Side-chain replacements in a nanobody against a DUF4911 protein

The target is a bacterial DUF4911 domain-containing protein.

Target sequence: MLLRYFRVDRRDIGYFRFTLEAYEGLATLSTLDAQNGIVVLSIPECFAEDVAALLTALAHEMSLTEISFSDDLALPLPLKQETHNDS

Starting nanobody, numbered sequentially along the chain: EVQLQESGGGLVQAGGSLRLSCAASGSTYSIIMMGWYRQAPGKQREVVAVILDFGATNYVDSVKGRFTISRDNAKNTVYLQMNSLKPEDTAVYYCNVILDDDDATSEWGKGTLVTVSS

In silico complex, binder last:
């Protein structure tokens, strides 16, 4: 099972999920941050190339930016946790 | 209102093992994702491992093969088995959950300190 992370327009999350379901559930979409449009796709390894082709096609219809797990996955932290406002 | 309680931190020698636990209480929502983050002195908080409600996992490269994340959905509890610990693993470890609510609300634990001595 592969995980790929994306930022999309929050208004497109439903379309993204619907499209994946229409293709026999090649991958499962989970929303990680609805406000900022952060989603994760759970992809069986045997479908990795099929999902890549689908994502290329989807990128023509919606804003679709892949983000990395280690460097870019900034799950919501309260704005105050890493600031001097707490002091 | 979800409350997260981490446990299992402590002092251990390099090569040793620890098991972290984090229990989520007070949630009226299912939990989409549970995870562990860590913050070493002088560094930004980084993701260590995540586990989705479907069981899919992801790990930062520096812990692959040494750490195993798991969850018990009946107890809303996430675990991190840490083997072959290195001094570089020294950090405060934070539990994180993402709720299956309309906003995908994220909640954080208070943290548990892991110190690995050489």
């Amino acid at each position: 099972m592969l995980l790929r992370y994306f930022r999309v327009d929050r208004r497109d999350i439903g379309y993204f999920r619907f499209t994946l379901e229409a293709y026999e559930g090649l991958a499962t979409l989970s929303t990680l941050d609805a406000q900022n449009g952060i989603v994760v796709l759970s992809i069986p390894e045997c479908f990795a190339e099929d999902v890549a082709a689908l994502l290329t096609a989807l990128a023509h219809e919606m804003s679709l930016t892949e983000i990395s797990f280690s460097d870019d996955l900034a799950l919501p932290l309260p704005l105050k946790q890493e600031t001097h406002n707490d002091s | 209102e979800v409350q997260l309680q981490e446990s299992g931190g402590g002092l251990v020698q390099a090569g040793g093992s620890l098991r972290l636990s984090c229990a989520a209480s007070g949630s009226t929502y299912s939990i989409i994702m549970m995870g562990w983050y860590r913050q070493a002195p002088g560094k930004q908080r980084e993701v260590v491992a995540v586990i989705l409600d479907f069981g899919a996992t992801n790990y930062v490269d520096s812990v692959k093969g040494r750490f195993t994340i798991s969850r018990d959905n009946a107890k809303n509890t996430v675990y991190l088995q840490m083997n072959s610990l290195k001094p570089e693993d020294t950090a405060v470890y934070y539990c994180n959950v993402i709720l299956d609510d309309d906003d995908a609300t994220s909640e954080w634990g208070k943290g548990t300190l892991v110190t690995v001595s050489s």

All structures and outcomes described here are computed predictions, unverified by measurement.

The first candidate changes the nanobody's Ile98 to Phe, which is predicted to hurt binding badly. Ile98, in CDR3, rests against the target's Leu32 and Leu75, whereas the variant finds no reliable binding position. The aromatic ring may fit poorly between these leucines.

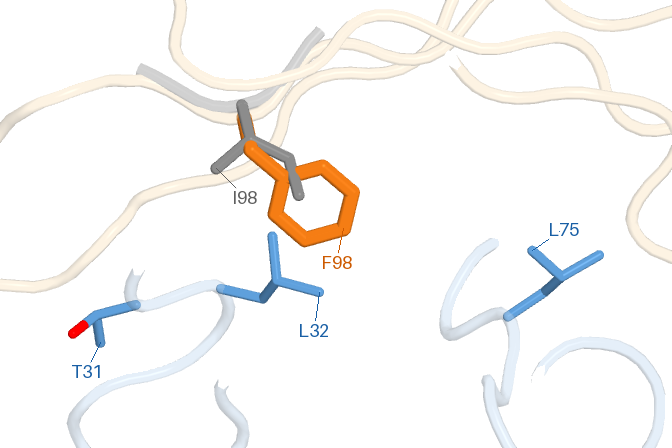
Ile98 to Phe beside Thr31, Leu32 and Leu75, with the old side chain gray, the new one orange and target residues blue. Each close-up shows one of several predicted models, with close polar atoms joined by dashes; some don't hold up in repeat predictions, and the text doesn't count them.

With Ala104 changed to Tyr in CDR3, the predicted grip is looser than that of the incumbent, the best design so far. Alanine lies against the target's Thr31 and Leu32, while tyrosine keeps Thr31 and trades Leu32 for Ala34. A small residue probably lets the loop sit closer.

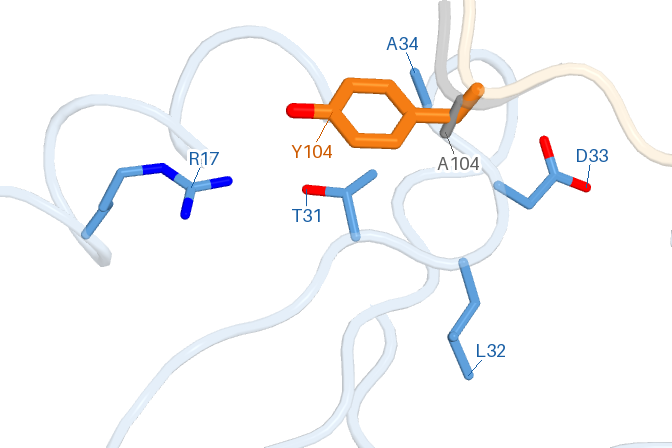
Ala104 to Tyr, with the target's Arg17 and Thr31 through Ala34.

The Asn58 to Tyr candidate performs far worse than the incumbent in the model. Asn58, in CDR2, touches the target's Phe69. An aromatic partner might seem suitable, but the complex becomes uncertain, perhaps for lack of room.

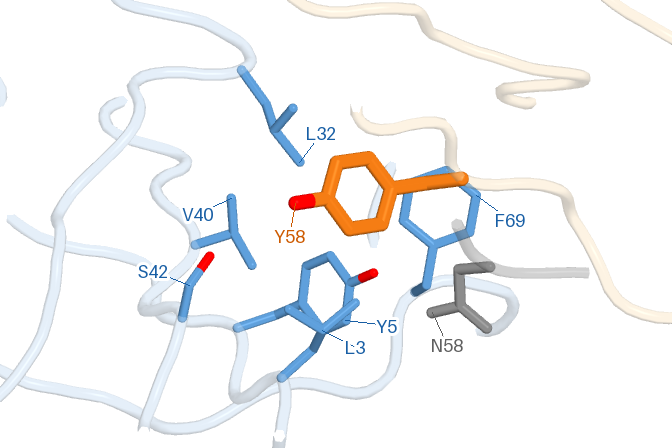
Asn58 to Tyr, with target residues including Leu3, Tyr5 and Phe69.

With Met33 to Phe and Asp103 to Asn in place, the target is predicted to be engaged less well. Either residue at CDR1 position 33 meets the target's Leu32. In CDR3, however, the backbone hydrogen bond from Asp103 to the target's Ala34 fades to a glancing contact. That loss may matter, though neither replacement is tested alone.

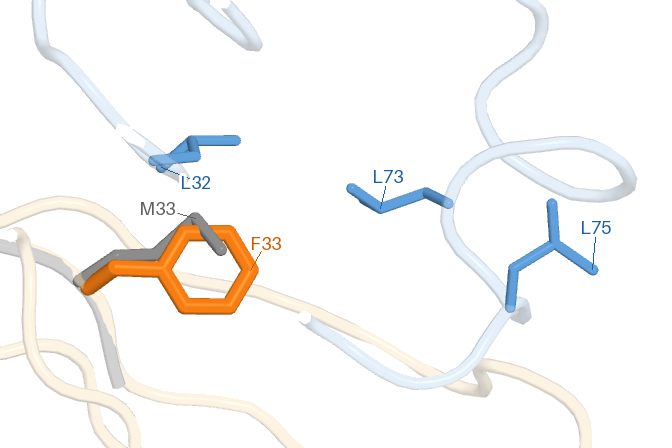
Met33 to Phe, with the target's Leu32, Leu73 and Leu75.

Pairing Met33 to Tyr with Asn58 to Trp is expected to harm binding severely. The original residues touch the target's Leu32 and Phe69, respectively, but the variant has no dependable placement. Both replacements add bulk, and either could be responsible.

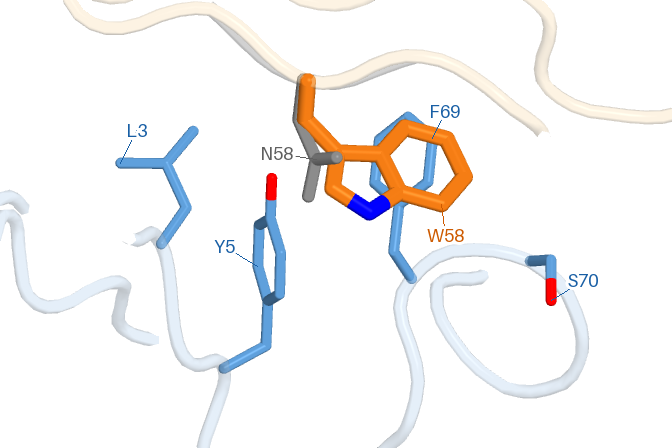
Asn58 to Trp, overlaid on the earlier design's pose, with the target's Leu3, Tyr5, Phe69 and Ser70.

Changing Asn58 to Lys leaves the modelled grip much looser. No trustworthy complex forms, so nothing can be said to replace the contact with the target's Phe69. A long, positively charged chain appears to suit this site no better than a ring.

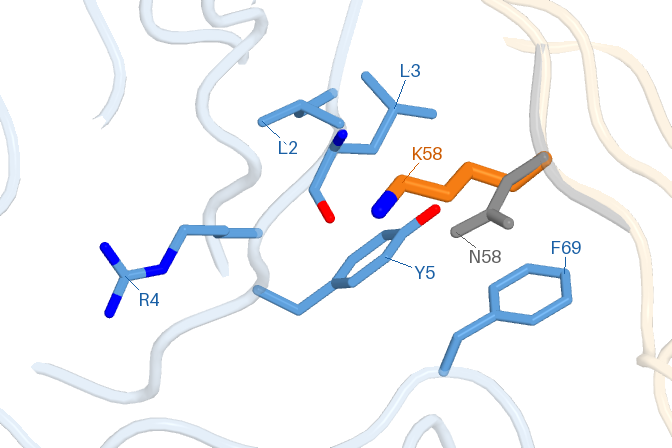
Asn58 to Lys, overlaid on the earlier design's pose, with the target's Leu2 through Tyr5 and Phe69.

A candidate combining Leu52 to Asn and Phe54 to Tyr, both in CDR2, performs worse than the incumbent in prediction. Position 52 gives up its nonpolar contact with the target's Leu3 for a hydrogen bond to Ser42. Phe54 has no consistent partner, and Tyr54 only grazes the target's Thr28. The new bond may not repay the lost packing.

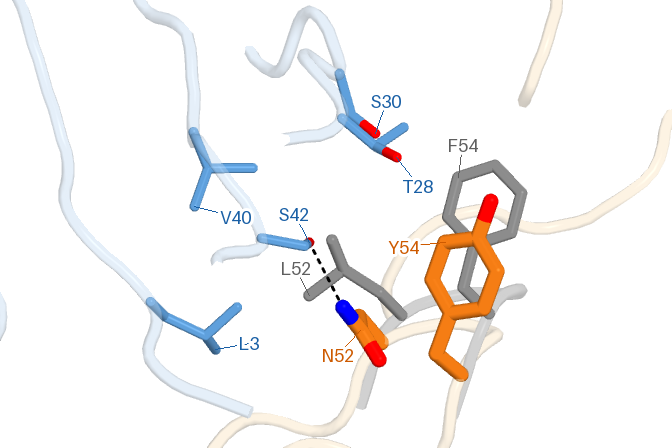
Leu52 to Asn and Phe54 to Tyr, with target residues including Leu3, Thr28 and Ser42.

With Leu52 changed to Gly, predicted engagement is far poorer, and the nanobody's position is unresolved. Glycine removes the side chain that covers the target's Leu3 and makes the loop more flexible. Together with the preceding candidate, this suggests that the leucine contact is valuable.

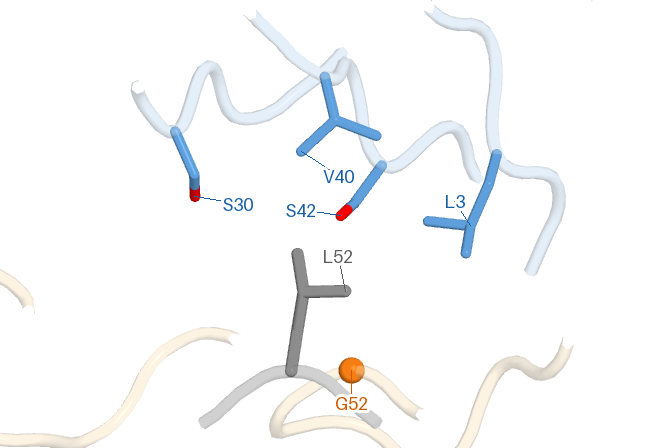
Leu52 to Gly, with the target's Leu3, Ser30, Val40 and Ser42.

Changing Asn58 to Ile seems, by computation, to hurt binding greatly. The arrangement in which asparagine meets the target's Phe69 gives way to an uncertain one. Isoleucine is only modestly larger, so polarity or shape probably matters as well as size.

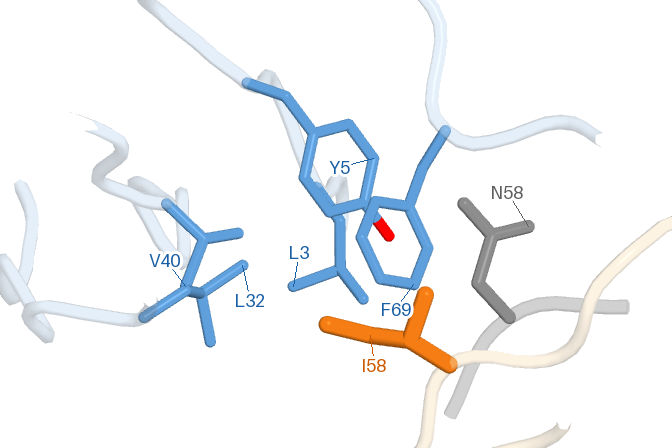
Asn58 to Ile, with target residues including Leu3, Tyr5 and Phe69.

The Ile98 to Leu candidate has a much looser predicted grip. Isoleucine's fit against the target's Leu32 and Leu75 yields to a poorly defined complex. Since the two side chains are isomers, the site seems sensitive to where the chain branches.

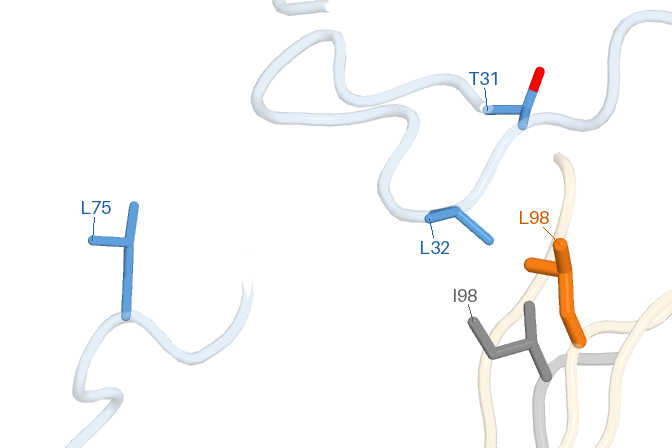
Ile98 to Leu, with the target's Thr31, Leu32 and Leu75.

The combination of Val50 to Thr and Asn58 to Val falls far below the incumbent in the model. Both original CDR2 residues lean on the target's Phe69, and the variant cannot be placed reliably. One nonpolar contact turns polar and one polar residue turns nonpolar, with inseparable effects.

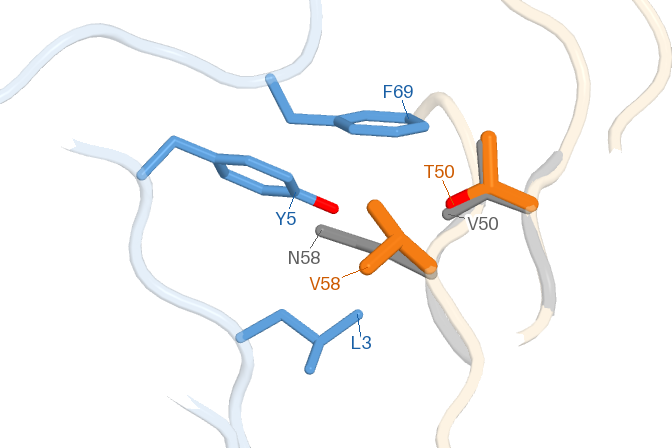
Val50 to Thr and Asn58 to Val, overlaid on the earlier design's pose, with the target's Leu3, Tyr5 and Phe69.

With Tyr59 to Lys and Ile98 to Leu together, the target is expected to be engaged far less well, and no convincing complex emerges. Tyr59, in CDR2, only brushes the target's Phe69. Leu98 is damaging by itself, so little is learned about the lysine.

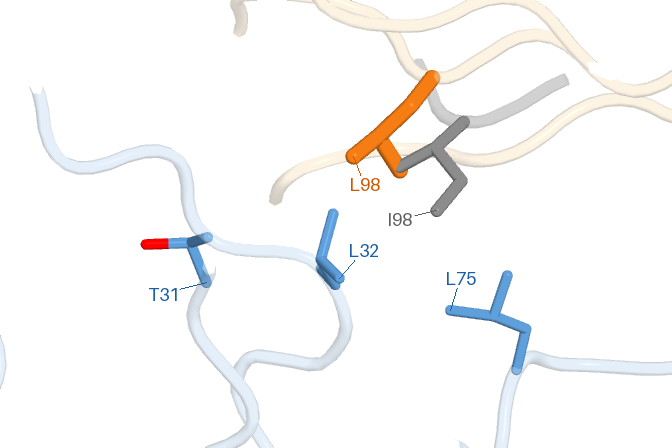
Ile98 to Leu, with the target's Thr31, Leu32 and Leu75.

Combining Tyr59 to Leu with Asp103 to Glu is predicted to help binding, and this candidate becomes the incumbent. Leu59 skims the target's Phe69 as tyrosine does, and Glu103 preserves both the negative charge and the backbone hydrogen bond to the target's Ala34. These unchanged contacts do not explain the gain.

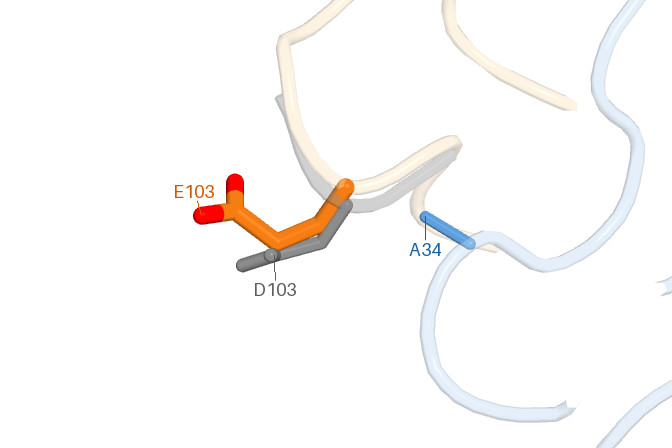
Asp103 to Glu, with the target's Ala34.

Adding Phe54 to Pro and Ile98 to Glu makes the computed grip far looser, with no settled binding position. In the new incumbent, Phe54 lies against the target's Ser42, while Ile98 still meets Leu32 and Leu75. A charge among leucines is probably costly, and proline may also distort CDR2.

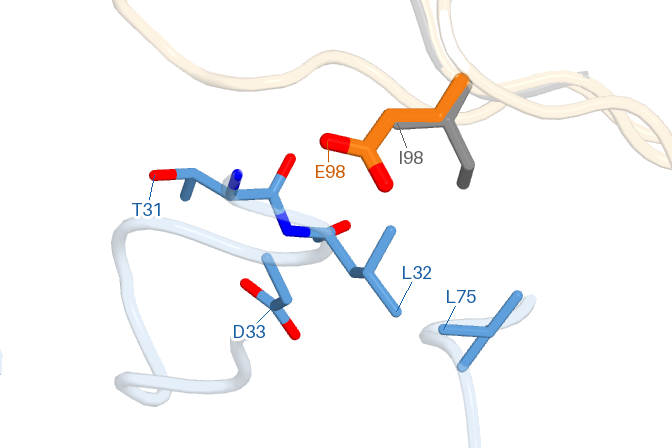
Ile98 to Glu, overlaid on the earlier design's pose, with the target's Thr31, Leu32, Asp33 and Leu75.

The Phe54 to Asp candidate outperforms the incumbent in prediction and takes its place, retaining Leu59 and Glu103. Where the ring merely rests against the target's Ser42, aspartate forms a hydrogen bond, and the nanobody's Asn58 gains contact with the target's Leu3. A carboxylate is plausibly the better partner for a serine hydroxyl, and here the bond comes without sacrificing Leu52.

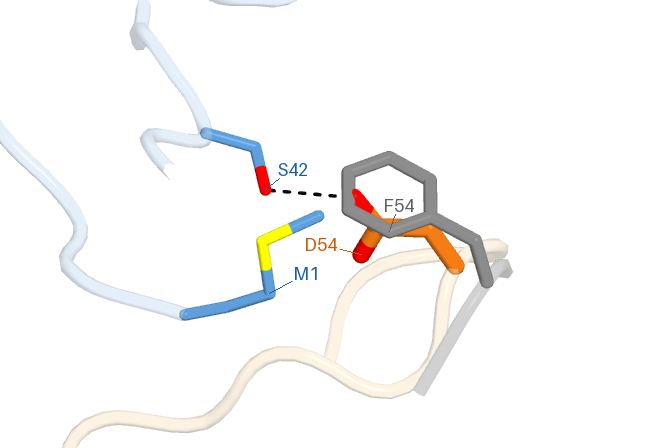
Phe54 to Asp, with the target's Met1 and Ser42.

With Thr57 changed to Ile in CDR2, the target is engaged about as well as before in the model, and the incumbent stays. Both residues make only marginal contact with the target's Leu3, so the added hydrophobic surface probably has little to act on.

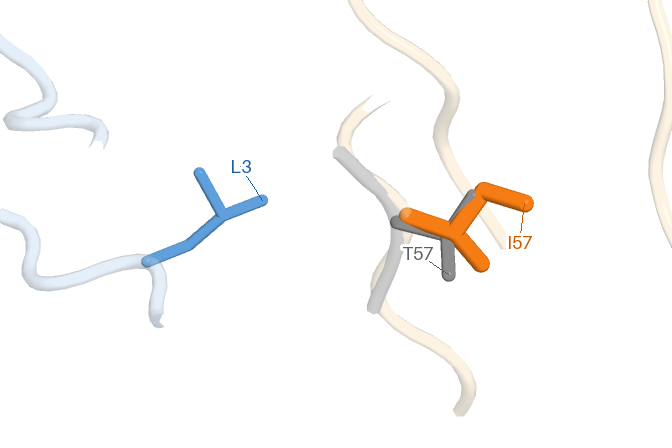
Thr57 to Ile, with the target's Leu3.

Changing Asp102 to Phe in CDR3 is predicted to be roughly neutral for binding, and is not kept. Either residue only grazes the target's Ala34. Elsewhere, the nanobody's framework Trp108 gains contact with the target's Pro76, while Asn58 loses its contact with the target's Leu3 and a hydrogen bond it makes to Tyr5 in the incumbent. These shifts may offset one another.

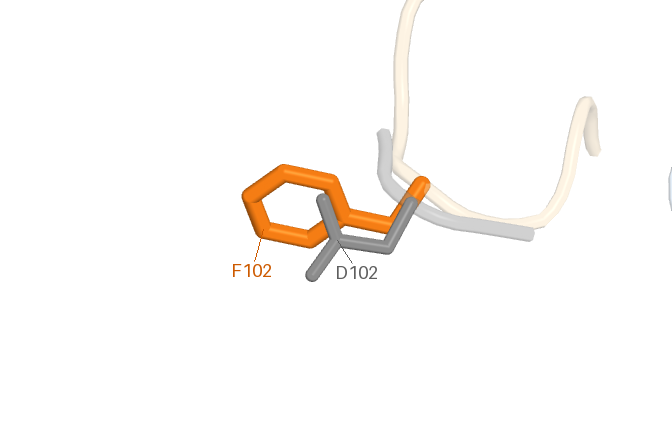
Asp102 to Phe, with no target residue near enough to be drawn.

With Ala56 to Ile and Asp102 to Tyr, the expected grip is looser than the incumbent's. Ile56, in CDR2, meets the target's Met1 and Leu3 just as alanine does, and position 102 remains peripheral. The nanobody's Val60 gains contact with the target's Ser70, but Asp54 loses its bond to Ser42 and Asn58 its contact with Leu3. Extra bulk at 56 may displace CDR2, although the tyrosine could also contribute.

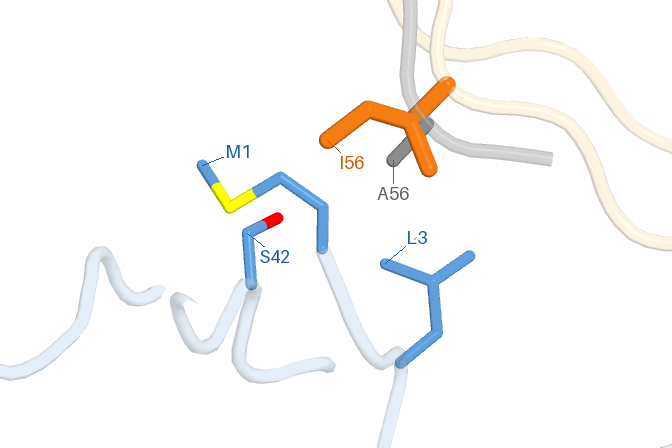
Ala56 to Ile, with the target's Met1, Leu3 and Ser42.

The candidate carrying Asn58 to Asp and Ala104 to Gly is predicted to perform better than the incumbent, and both replacements are kept. Asp58 retains the hydrogen bond to the target's Tyr5 and the contact with Phe69, while giving up Leu3. Gly104 only skims the target's Thr31, Leu32 and Asp33, but neighboring Glu103 gains a salt bridge with the target's Arg10. Aspartate preserves asparagine's shape, and glycine may free CDR3 to reach the arginine, though neither can be credited alone.

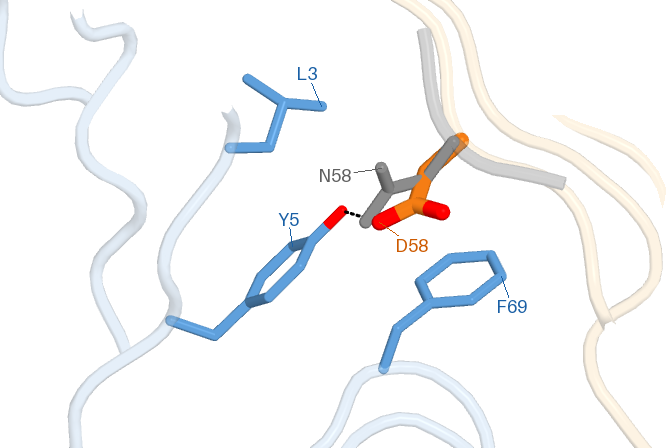
Asn58 to Asp, with the target's Leu3, Tyr5 and Phe69.

This candidate is the best overall, carrying Asp54, Asp58, Leu59, Glu103 and Gly104. Its predicted binding is far better than that of the starting nanobody, with moderate confidence in the modelled interface.

Final sequence: EVQLQESGGGLVQAGGSLRLSCAASGSTYSIIMMGWYRQAPGKQREVVAVILDDGATDLVDSVKGRFTISRDNAKNTVYLQMNSLKPEDTAVYYCNVILDDDEGTSEWGKGTLVTVSS

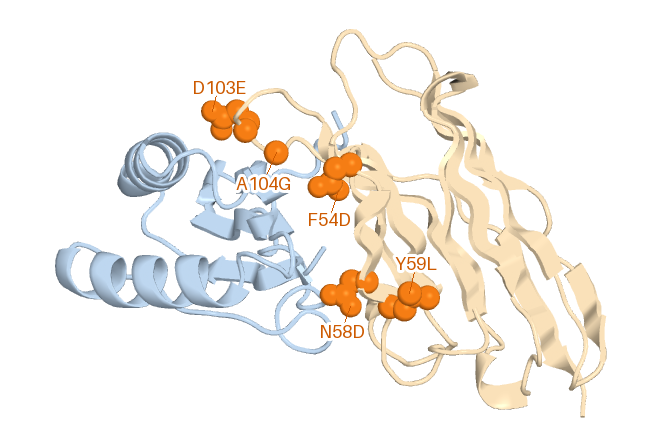
The final complex, with the target pale blue, the nanobody pale orange and side chains that differ from the start shown as orange spheres.

The predictions favor a binder that covers this target's nonpolar residues with closely fitted side chains. In the final model, the nanobody's Met33 and Ile98 meet the target's Leu32, Val47 and Val50 meet Phe69, and Leu52 and Ala56 meet Leu3, with Ala56 also touching Met1. Isoleucine at 98 and leucine at 52 are preferred to every alternative tried.

Around these contacts, the predictions favor acidic residues with specific partners: Asp54 for the target's Ser42, Asp58 for Tyr5, and Glu103 for Arg10, with the backbone bond to Ala34 intact. They favor a small residue at nanobody position 104 and show no gain from added hydrophobicity at 57 or 102. They argue against aromatic, aliphatic or long basic side chains at 58, and against assuming that a larger side chain makes a better contact.